Design review of a minibinder against a SpoIIAA-like protein

The site on this SpoIIAA-like protein from Comamonadaceae poses a problem of mixed chemistry. Its helices present a cluster of acidic side chains beside a largely nonpolar patch, so a binder must meet both charges that are costly to strip of water and surface that gains from burial.

Target sequence: MGFQVDINRFVDYMEVVVSGPSDIKSFVDLVHDIEEDSLSWADRKVLVDLRHVAGQLDATEQVFLGELVAQQLPHLEKVASVVPAEQITRNSEAAARTHGMQLRVFVSHDEAVSWLREGAAA

Starting binder, 68 residues: NRRKKLKRLKKTLEVAEDRYEDGAEEFKDFLEENGDSASNEEIIKEMEKFFSKDESLLEMFRELVEDV

Computed backbone of the complex, before any changes:
């Protein structure tokens, strides 16, 4: 009843590929799973690919999720999510930013990766 | 594992503490003292005492407790 999740390691970020039906409990579980798993990851930059998730959280749920990400994942430097273009919203991004977390939502996997890599050459 | 799910529920309630006043803290105290022994129905009933004025939050947490 939860998400199916595949973890892919890249040289400078971790990719979390997610599929399954969208609901708040599955997203909450995902955040906690990432929190626990990312303690062992060498990289603090994470891409979450949500393009294969069926459905969408409502705005209230998206705000709550952004707050949860900021609360549970402060050890991560940047979190990028990739969603279908018809589902793009800024509620989670704005909520996380209000609480000091760099979370951004993209429709392009390439743009998400580019954003995660900003500043890496410094 | 139910203990892991209860631990996660308590952490998730901290979001509500920052936004939704004393009710979340009191419910978290209930979970700490009783969560291992209480049924999911008892947890939901207790939760409803503290979040009855915020239906949106109540529905989200009801879903989370049902997964415990």
């Amino acid at each position: 009843m939860g998400f199916q999740v595949d973890i892919n390691r890249f040289v400078d970020y971790m990719e979390v590929v997610v599929s399954g039906p969208s609901d708040i409990k599955s997203f909450v579980d995902l955040v906690h799973d990432i929190e626990e798993d990312s303690l062992s990851w060498a990289d603090r930059k994470v891409l979450v690919d949500l393009r294969h998730v069926a459905g969408q959280l409502d705005a209230t749920e998206q705000v709550f999720l952004g707050e949860l990400v900021a609360q549970q994942l402060p050890h991560l430097e940047k979190v990028a999510s990739v969603v279908p273009a018809e589902q793009i919203t800024r509620n989670s991004e704005a909520a996380a930013r209000t609480h000091g977390m760099q979370l951004r939502v993209f429709v392009s996997h390439d743009e998400a990766v580019s954003w995660l890599r900003e500043g890496a050459a410094a | 594992n139910r203990r892991k799910k209860l631990k996660r529920l308590k952490k998730t309630l901290e979001v509500a503490e920052d936004r939704y006043e004393d009710g979340a803290e009191e419910f978290k105290d209930f979970l700490e003292e009783n969560g291992d022994s209480a049924s999911n129905e008892e947890i939901i009933k207790e939760m409803e005492k503290f979040f009855s004025k915020d239906e949106s939050l109540l529905e989200m947490f009801r879903e989370l407790v049902e997964d415990v």

The target's acidic cluster comprises Asp29, Asp33 and Glu36, while its nonpolar patch includes Ile24, Val28, Phe64 and Leu68. The binder faces the site mainly with helices 1 and 4. All structures and binding effects here are computed, and would need confirming by experiment. Each round mutates the reference, meaning the best design so far, and mutations always name binder residues.

1. The mutation p.Asp18Asn changes a loop residue with no lasting target contact. It likely makes the binder neither tighter nor looser than the reference. Asn18 only grazes target Gln71, suggesting that the charge here matters little. The starting design remains the reference.

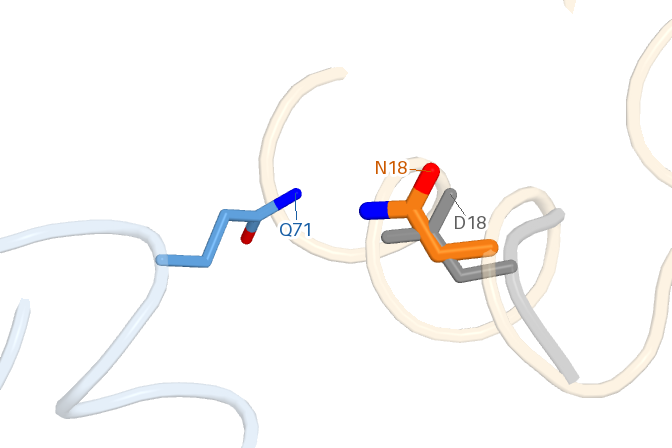
The p.Asp18Asn site, with the old side chain in gray, the new one in orange and target Gln71 in blue. The close-ups each come from a single predicted structure, whose polar contacts are dashed; the text counts only contacts that most of the models share.

2. This round combines p.Arg8Glu, p.Arg19Leu and p.Leu57Phe. On binder helix 1, Arg8 forms salt bridges with target Asp29, Asp33 and Glu36 and rests against His32. In the binder's loops, Arg19 pairs with target Glu67 and Leu57 brushes target Phe64. Predicted binding goes down sharply. No reliable bound arrangement emerges, so the new contacts are unknown. Repulsion between Glu8 and the acidic cluster is plausible, although the mutations are not tested separately.

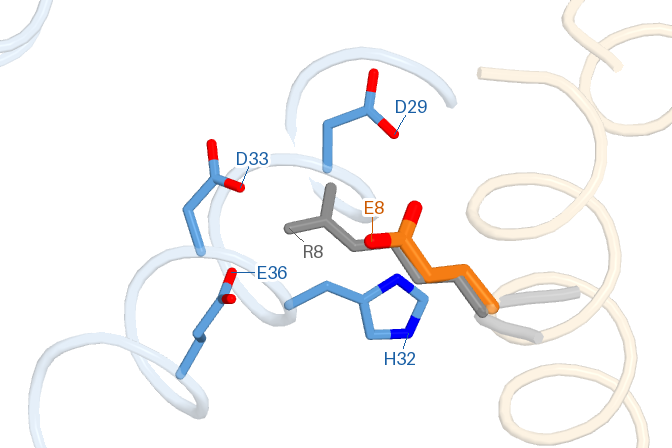
The p.Arg8Glu site with target Asp29, His32, Asp33 and Glu36.

3. The mutation p.Leu31Val shortens a helix 2 residue that does not steadily touch the target. The substitution reduces predicted affinity. Val31 is equally uninvolved, and binder Glu14 gains a hydrogen bond to target Gln71, so the contacts do not explain the loss. Valine's lower helix propensity may unsettle the fold.

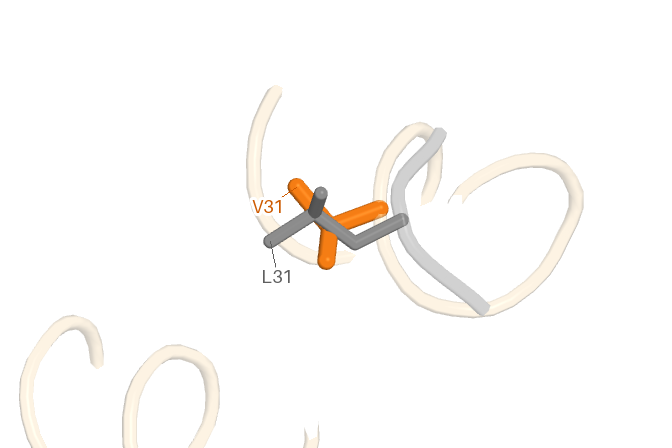
The p.Leu31Val site, with no target residue near enough to draw.

4. Here p.Lys4Arg comes with p.Glu21Ile and p.Ser56Pro. Lys4, on helix 1, pairs with target Glu36; of the loop residues, Glu21 has no stable contact and Ser56 grazes target Thr60. Predicted affinity is improved, and all three mutations enter the reference. Arg4 bridges to target Asp33 as well as Glu36, while Ile21 and Pro56 add no contacts. Binder Tyr20 settles against target Phe64 and Glu67, hydrogen-bonding to the latter, as binder Met60 and Phe61 ease away from target Glu61 and Phe64, respectively. Arginine's broad guanidinium group may suit the clustered acids, but a reshaped loop could also contribute.

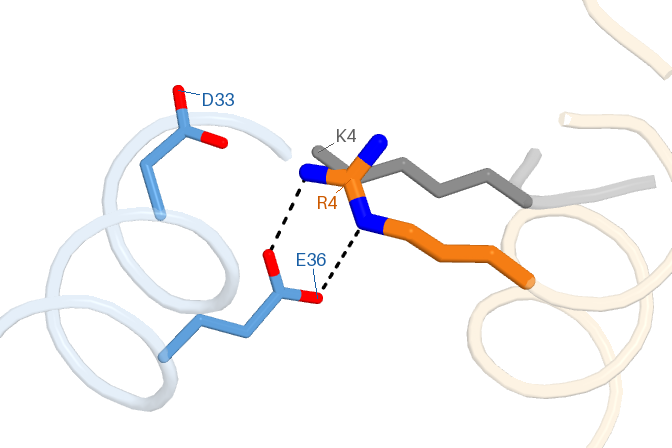
The p.Lys4Arg site with target Asp33 and Glu36.

5. The reversions p.Arg4Lys and p.Pro56Ser accompany p.Leu64Met. Arg4 pairs with target Asp33 and Glu36, Pro56 brushes target Thr60, and Leu64, on helix 4, lies against target Lys25 and Val28. The set likely makes a looser binder than the reference. Lys4 retains only target Glu36, Ser56 hydrogen-bonds to target Glu61, Met64 keeps leucine's partners, and binder Met60 reaches target Val28. Losing the bridge to target Asp33 is a plausible but unisolated cause.

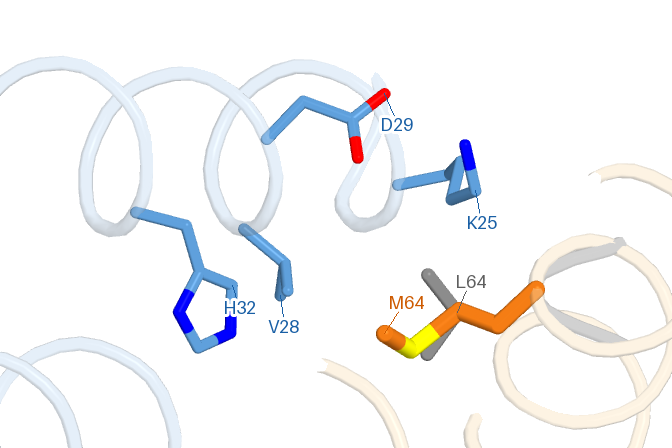
The p.Leu64Met site with target Lys25, Val28, Asp29 and His32.

6. The mutation p.Met60Phe replaces a helix 4 side chain nestled against target Ile24, Lys25 and Phe64. Computed binding goes down. Phe60 keeps those partners and adds target Val28, but binder Tyr20 loses its hold on target Phe64 and Glu67. The rigid ring may disturb neighboring packing that flexible methionine accommodates.

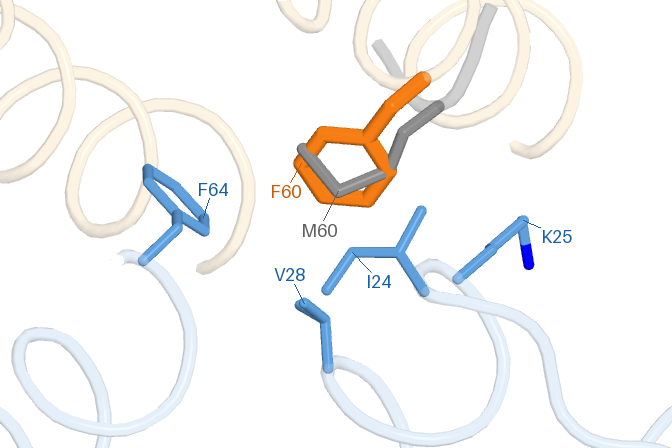
The p.Met60Phe site with target Ile24, Lys25, Val28 and Phe64.

7. The mutation p.Arg19Gly removes a loop side chain that forms a salt bridge with target Glu67. The substitution enhances predicted affinity and is carried forward. Gly19 makes no steady contact, but its neighbor Tyr20 gains a hydrogen bond to the backbone of target Phe64, while binder Leu64 leaves target Val28. Glycine's backbone freedom may let the tyrosine sit better, outweighing the lost ion pair.

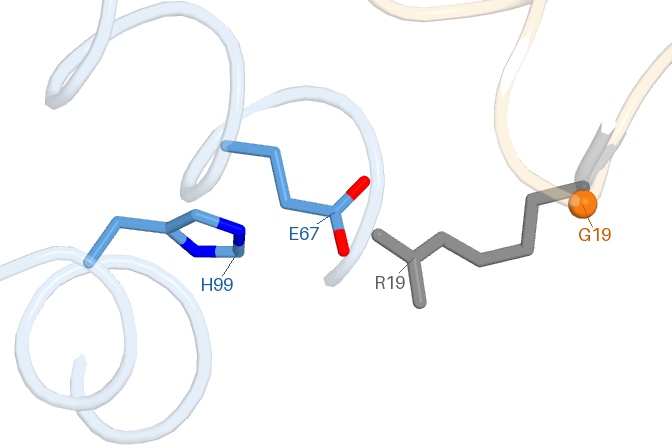
The p.Arg19Gly site with target Glu67 and His99.

8. This round tests p.Arg8Phe, p.Val15Phe and p.Asp67Leu. Arg8 engages target His32, Asp33 and Glu36; Val15 sits among target Phe64, Glu67, Leu68 and Gln71; and Asp67 pairs with target Lys25, close to Asp29. Predicted affinity is severely compromised. The complex cannot be modelled with confidence. Lost salt bridges and crowding by a large ring at binder position 15 are both possible causes.

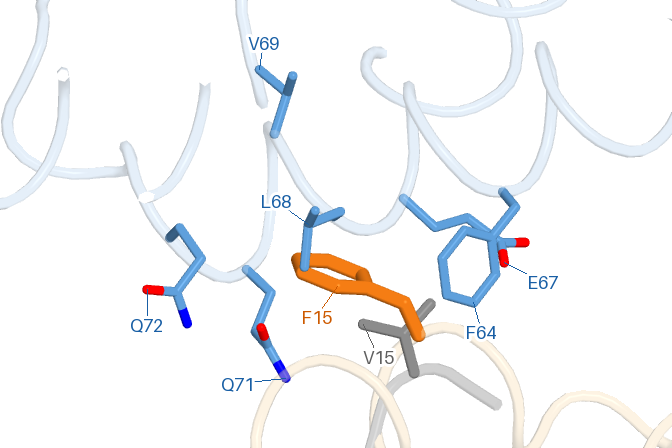
The p.Val15Phe variant laid onto the earlier design's pose, with target residues including Phe64, Glu67, Leu68 and Gln71.

9. Here p.Arg8His joins p.Phe61Leu and p.Leu64Ser. Arg8 meets target His32, Asp33 and Glu36, Phe61 skims target Phe64, and Leu64 leans on target Lys25. Together they likely make a far looser binder than the reference. The binder shifts, none of the new residues holds a contact, and its Tyr20 loses the backbone hydrogen bond. Histidine, shorter and mostly neutral, probably cannot replace arginine, and serine gives up nonpolar surface.

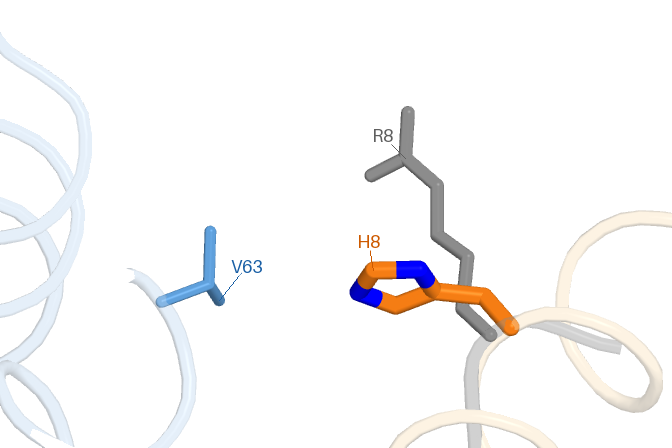
The p.Arg8His site with target Val63, the old binder laid onto the new pose.

10. The mutations are p.Arg4Ile, p.Arg8Gln and p.Glu63Lys. Both arginines pair with target Asp33 and Glu36, while Glu63 rests on target Lys25 near the like-charged Asp23. Modelled binding goes down steeply. With no trustworthy placement of the binder, the reason is inferred: removing both positive charges may leave the target's acids without partners, and Lys63 may repel target Lys25.

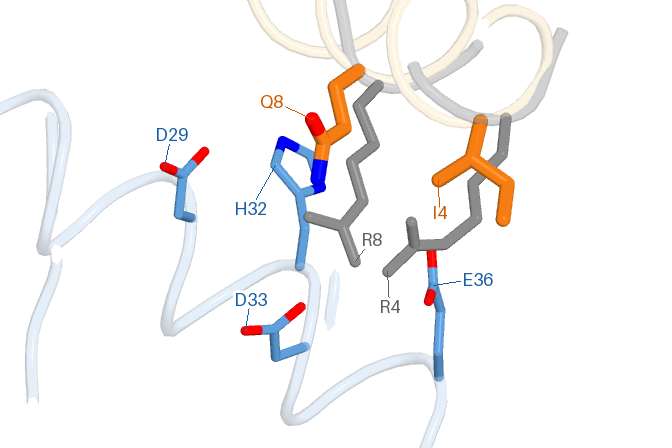
The variant with p.Arg8Gln and p.Arg4Ile laid onto the earlier design's pose, beside target Asp29, His32, Asp33 and Glu36.

11. This round combines p.Arg8Leu, p.Leu57Met and p.Leu64Phe. Arg8 engages target His32, Asp33 and Glu36, Leu57 touches target Phe64, and Leu64 touches target Lys25. The substitutions greatly reduce predicted affinity. Leu8 keeps target His32, Met57 keeps target Phe64, and the new phenylalanine spreads across target Lys25, Val28 and His32. However, the salt bridges from position 8 vanish, binder Arg4 loses target Asp33, and binder Tyr20 loses target Phe64. The added packing apparently cannot repay these losses.

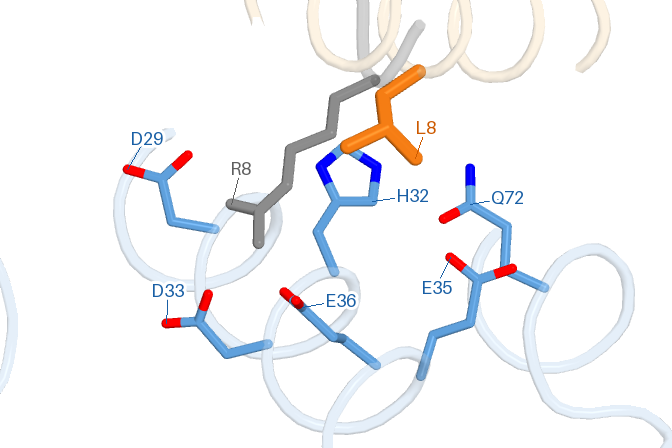
The p.Arg8Leu site with target residues including Asp29, His32, Asp33 and Glu36.

12. The mutations p.Lys7Arg, p.Lys10Ile and p.Leu13Ala alter helix 1 residues that lack lasting target contacts. Predicted affinity is improved, and all three pass into the reference. Arg7 forms a salt bridge with target Glu36, while Ile10 and Ala13 stay off the interface. Binder Asp18 settles against target Glu67 despite their like charges, and binder Tyr20 reaches target Val63. Hydrogen bonds from binder Thr12 to target His32 and from Tyr20 to the target backbone disappear. The new salt bridge may explain the gain, though effects on the helix itself could share the credit.

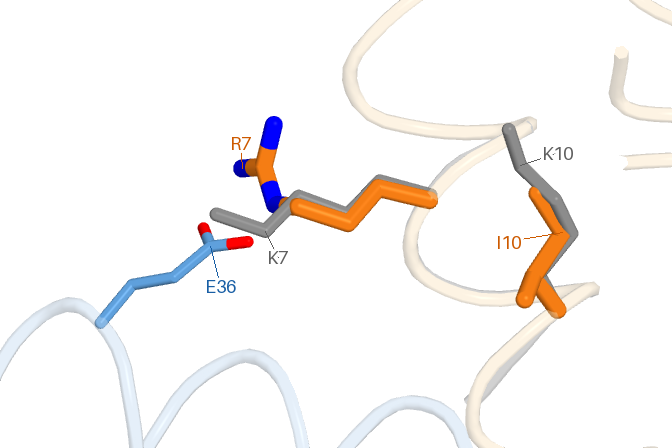
The p.Lys7Arg and p.Lys10Ile sites with target Glu36.

13. Here p.Arg8Ser comes with p.Leu57His and p.Glu63Ser. Arg8 meets target His32, Asp33 and Glu36, Leu57 lies on target Phe64, and Glu63 lies on target Lys25 near Asp23. The set likely makes a much looser binder than the reference. Ser8 hydrogen-bonds to target His32, His57 touches target Thr60 and Phe64, and Ser63 only skims target Ile24 and Lys25. The packing just gained by binder Asp18 and Tyr20 is lost. Serine's hydrogen bond is probably a poor exchange for arginine's salt bridges, though the other mutations may also hurt.

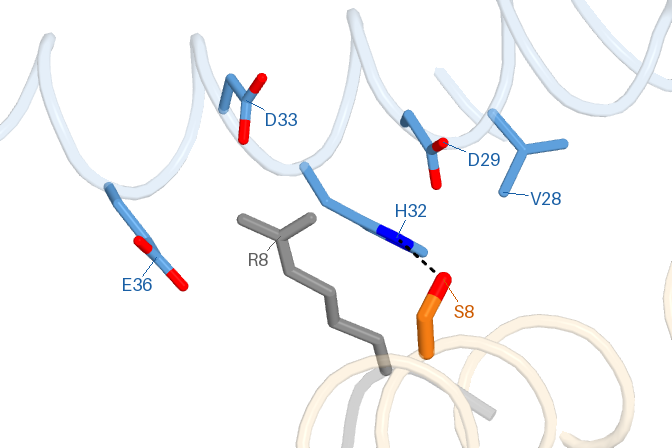
The p.Arg8Ser site with target Val28, Asp29, His32, Asp33 and Glu36.

14. This round tests p.Ala16Met, p.Leu57Ser and p.Met60Asp. All three original residues meet target Phe64, Ala16 only faintly, and Met60 also contacts target Ile24 and Lys25. Predicted binding goes far down. No dependable complex emerges. Placing a hydroxyl and a carboxylate against the nonpolar patch probably carries a desolvation cost, and Met16 may add crowding.

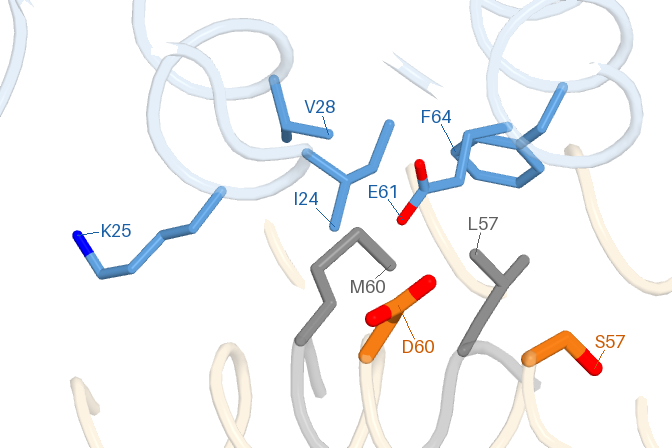
The p.Met60Asp and p.Leu57Ser sites with target Ile24, Lys25, Val28, Glu61 and Phe64.

15. The mutation p.Glu14Arg reverses the charge of a helix 1 residue with no stable target partner. The substitution is neutral with respect to predicted affinity, and the reference stands. Arg14 finds no partner either, suggesting that positive charge needs suitable placement to help.

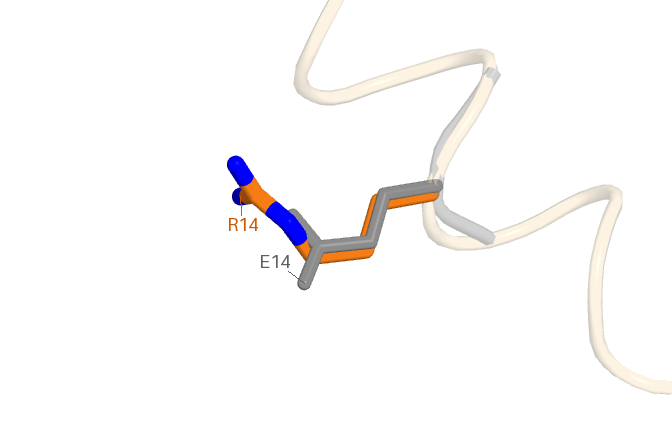
The p.Glu14Arg site, with no target residue near enough to draw.

16. The mutations are p.Lys11Gln, p.Glu63Tyr and p.Asp67Glu. Lys11 rests on target Gln72, while Glu63 lies against target Lys25 and Asp67 forms a salt bridge with it. Predicted affinity is heavily compromised. Gln11 and Tyr63 preserve the packing, but binder Glu67 loses the bridge while staying near target Asp29. Binder Leu64 and Asp18 leave target Lys25 and Glu67, respectively, although binder Leu57 gains target Ile24. Weaker charge pairing around target Lys25 may contribute, but no single mutation can be blamed.

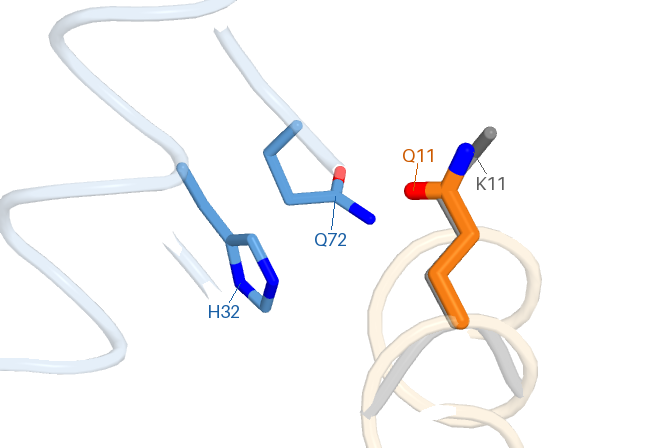
The p.Lys11Gln site with target His32 and Gln72.

The best design is the reference from round 12, predicted to bind far better than the start and modelled with a confident interface. It carries p.Lys4Arg, p.Lys7Arg, p.Lys10Ile, p.Leu13Ala, p.Arg19Gly, p.Glu21Ile and p.Ser56Pro.

Final sequence: NRRRKLRRLIKTAEVAEDGYIDGAEEFKDFLEENGDSASNEEIIKEMEKFFSKDEPLLEMFRELVEDV

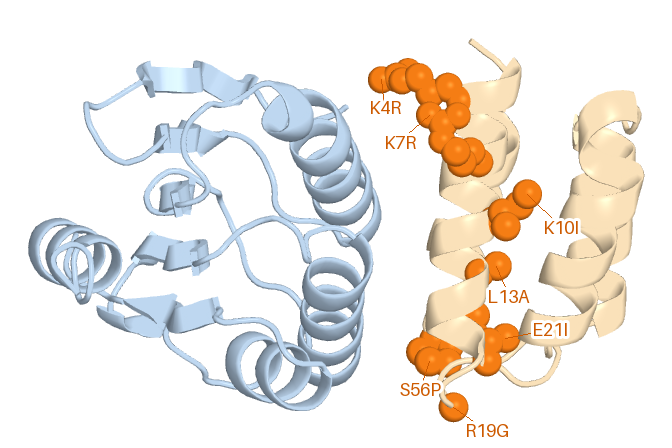
The whole final complex, with the target in pale blue, the binder in pale orange and side chains that differ from the start as orange spheres.

Against the target's Asp33 and Glu36, the predictions favor arginines at binder positions 4, 7 and 8. Every design lacking Arg8 fares far worse, although none of these arginines is tested alone. Around target Phe64, they favor compact Thr12 and Val15, nonpolar Leu57 and flexible Met60 on the binder, together with Tyr20, which also hydrogen-bonds to target Glu67. The adjacent Gly19 is the only gain traced to a single mutation. At target Lys25, the favored binder offers aliphatic Leu64 and acidic Glu63 and Asp67, though this evidence comes from combined mutations.

The predictions argue against neutral or acidic residues at binder position 8, phenylalanine at 60 and valine in place of Leu31. Less certainly, they disfavor bulk at 15 and polar residues at 57, 60 or 64. Above all, they favor keeping the salt bridges to the acidic cluster and the packing around target Phe64 intact together, over larger side chains that add contacts at the expense of either.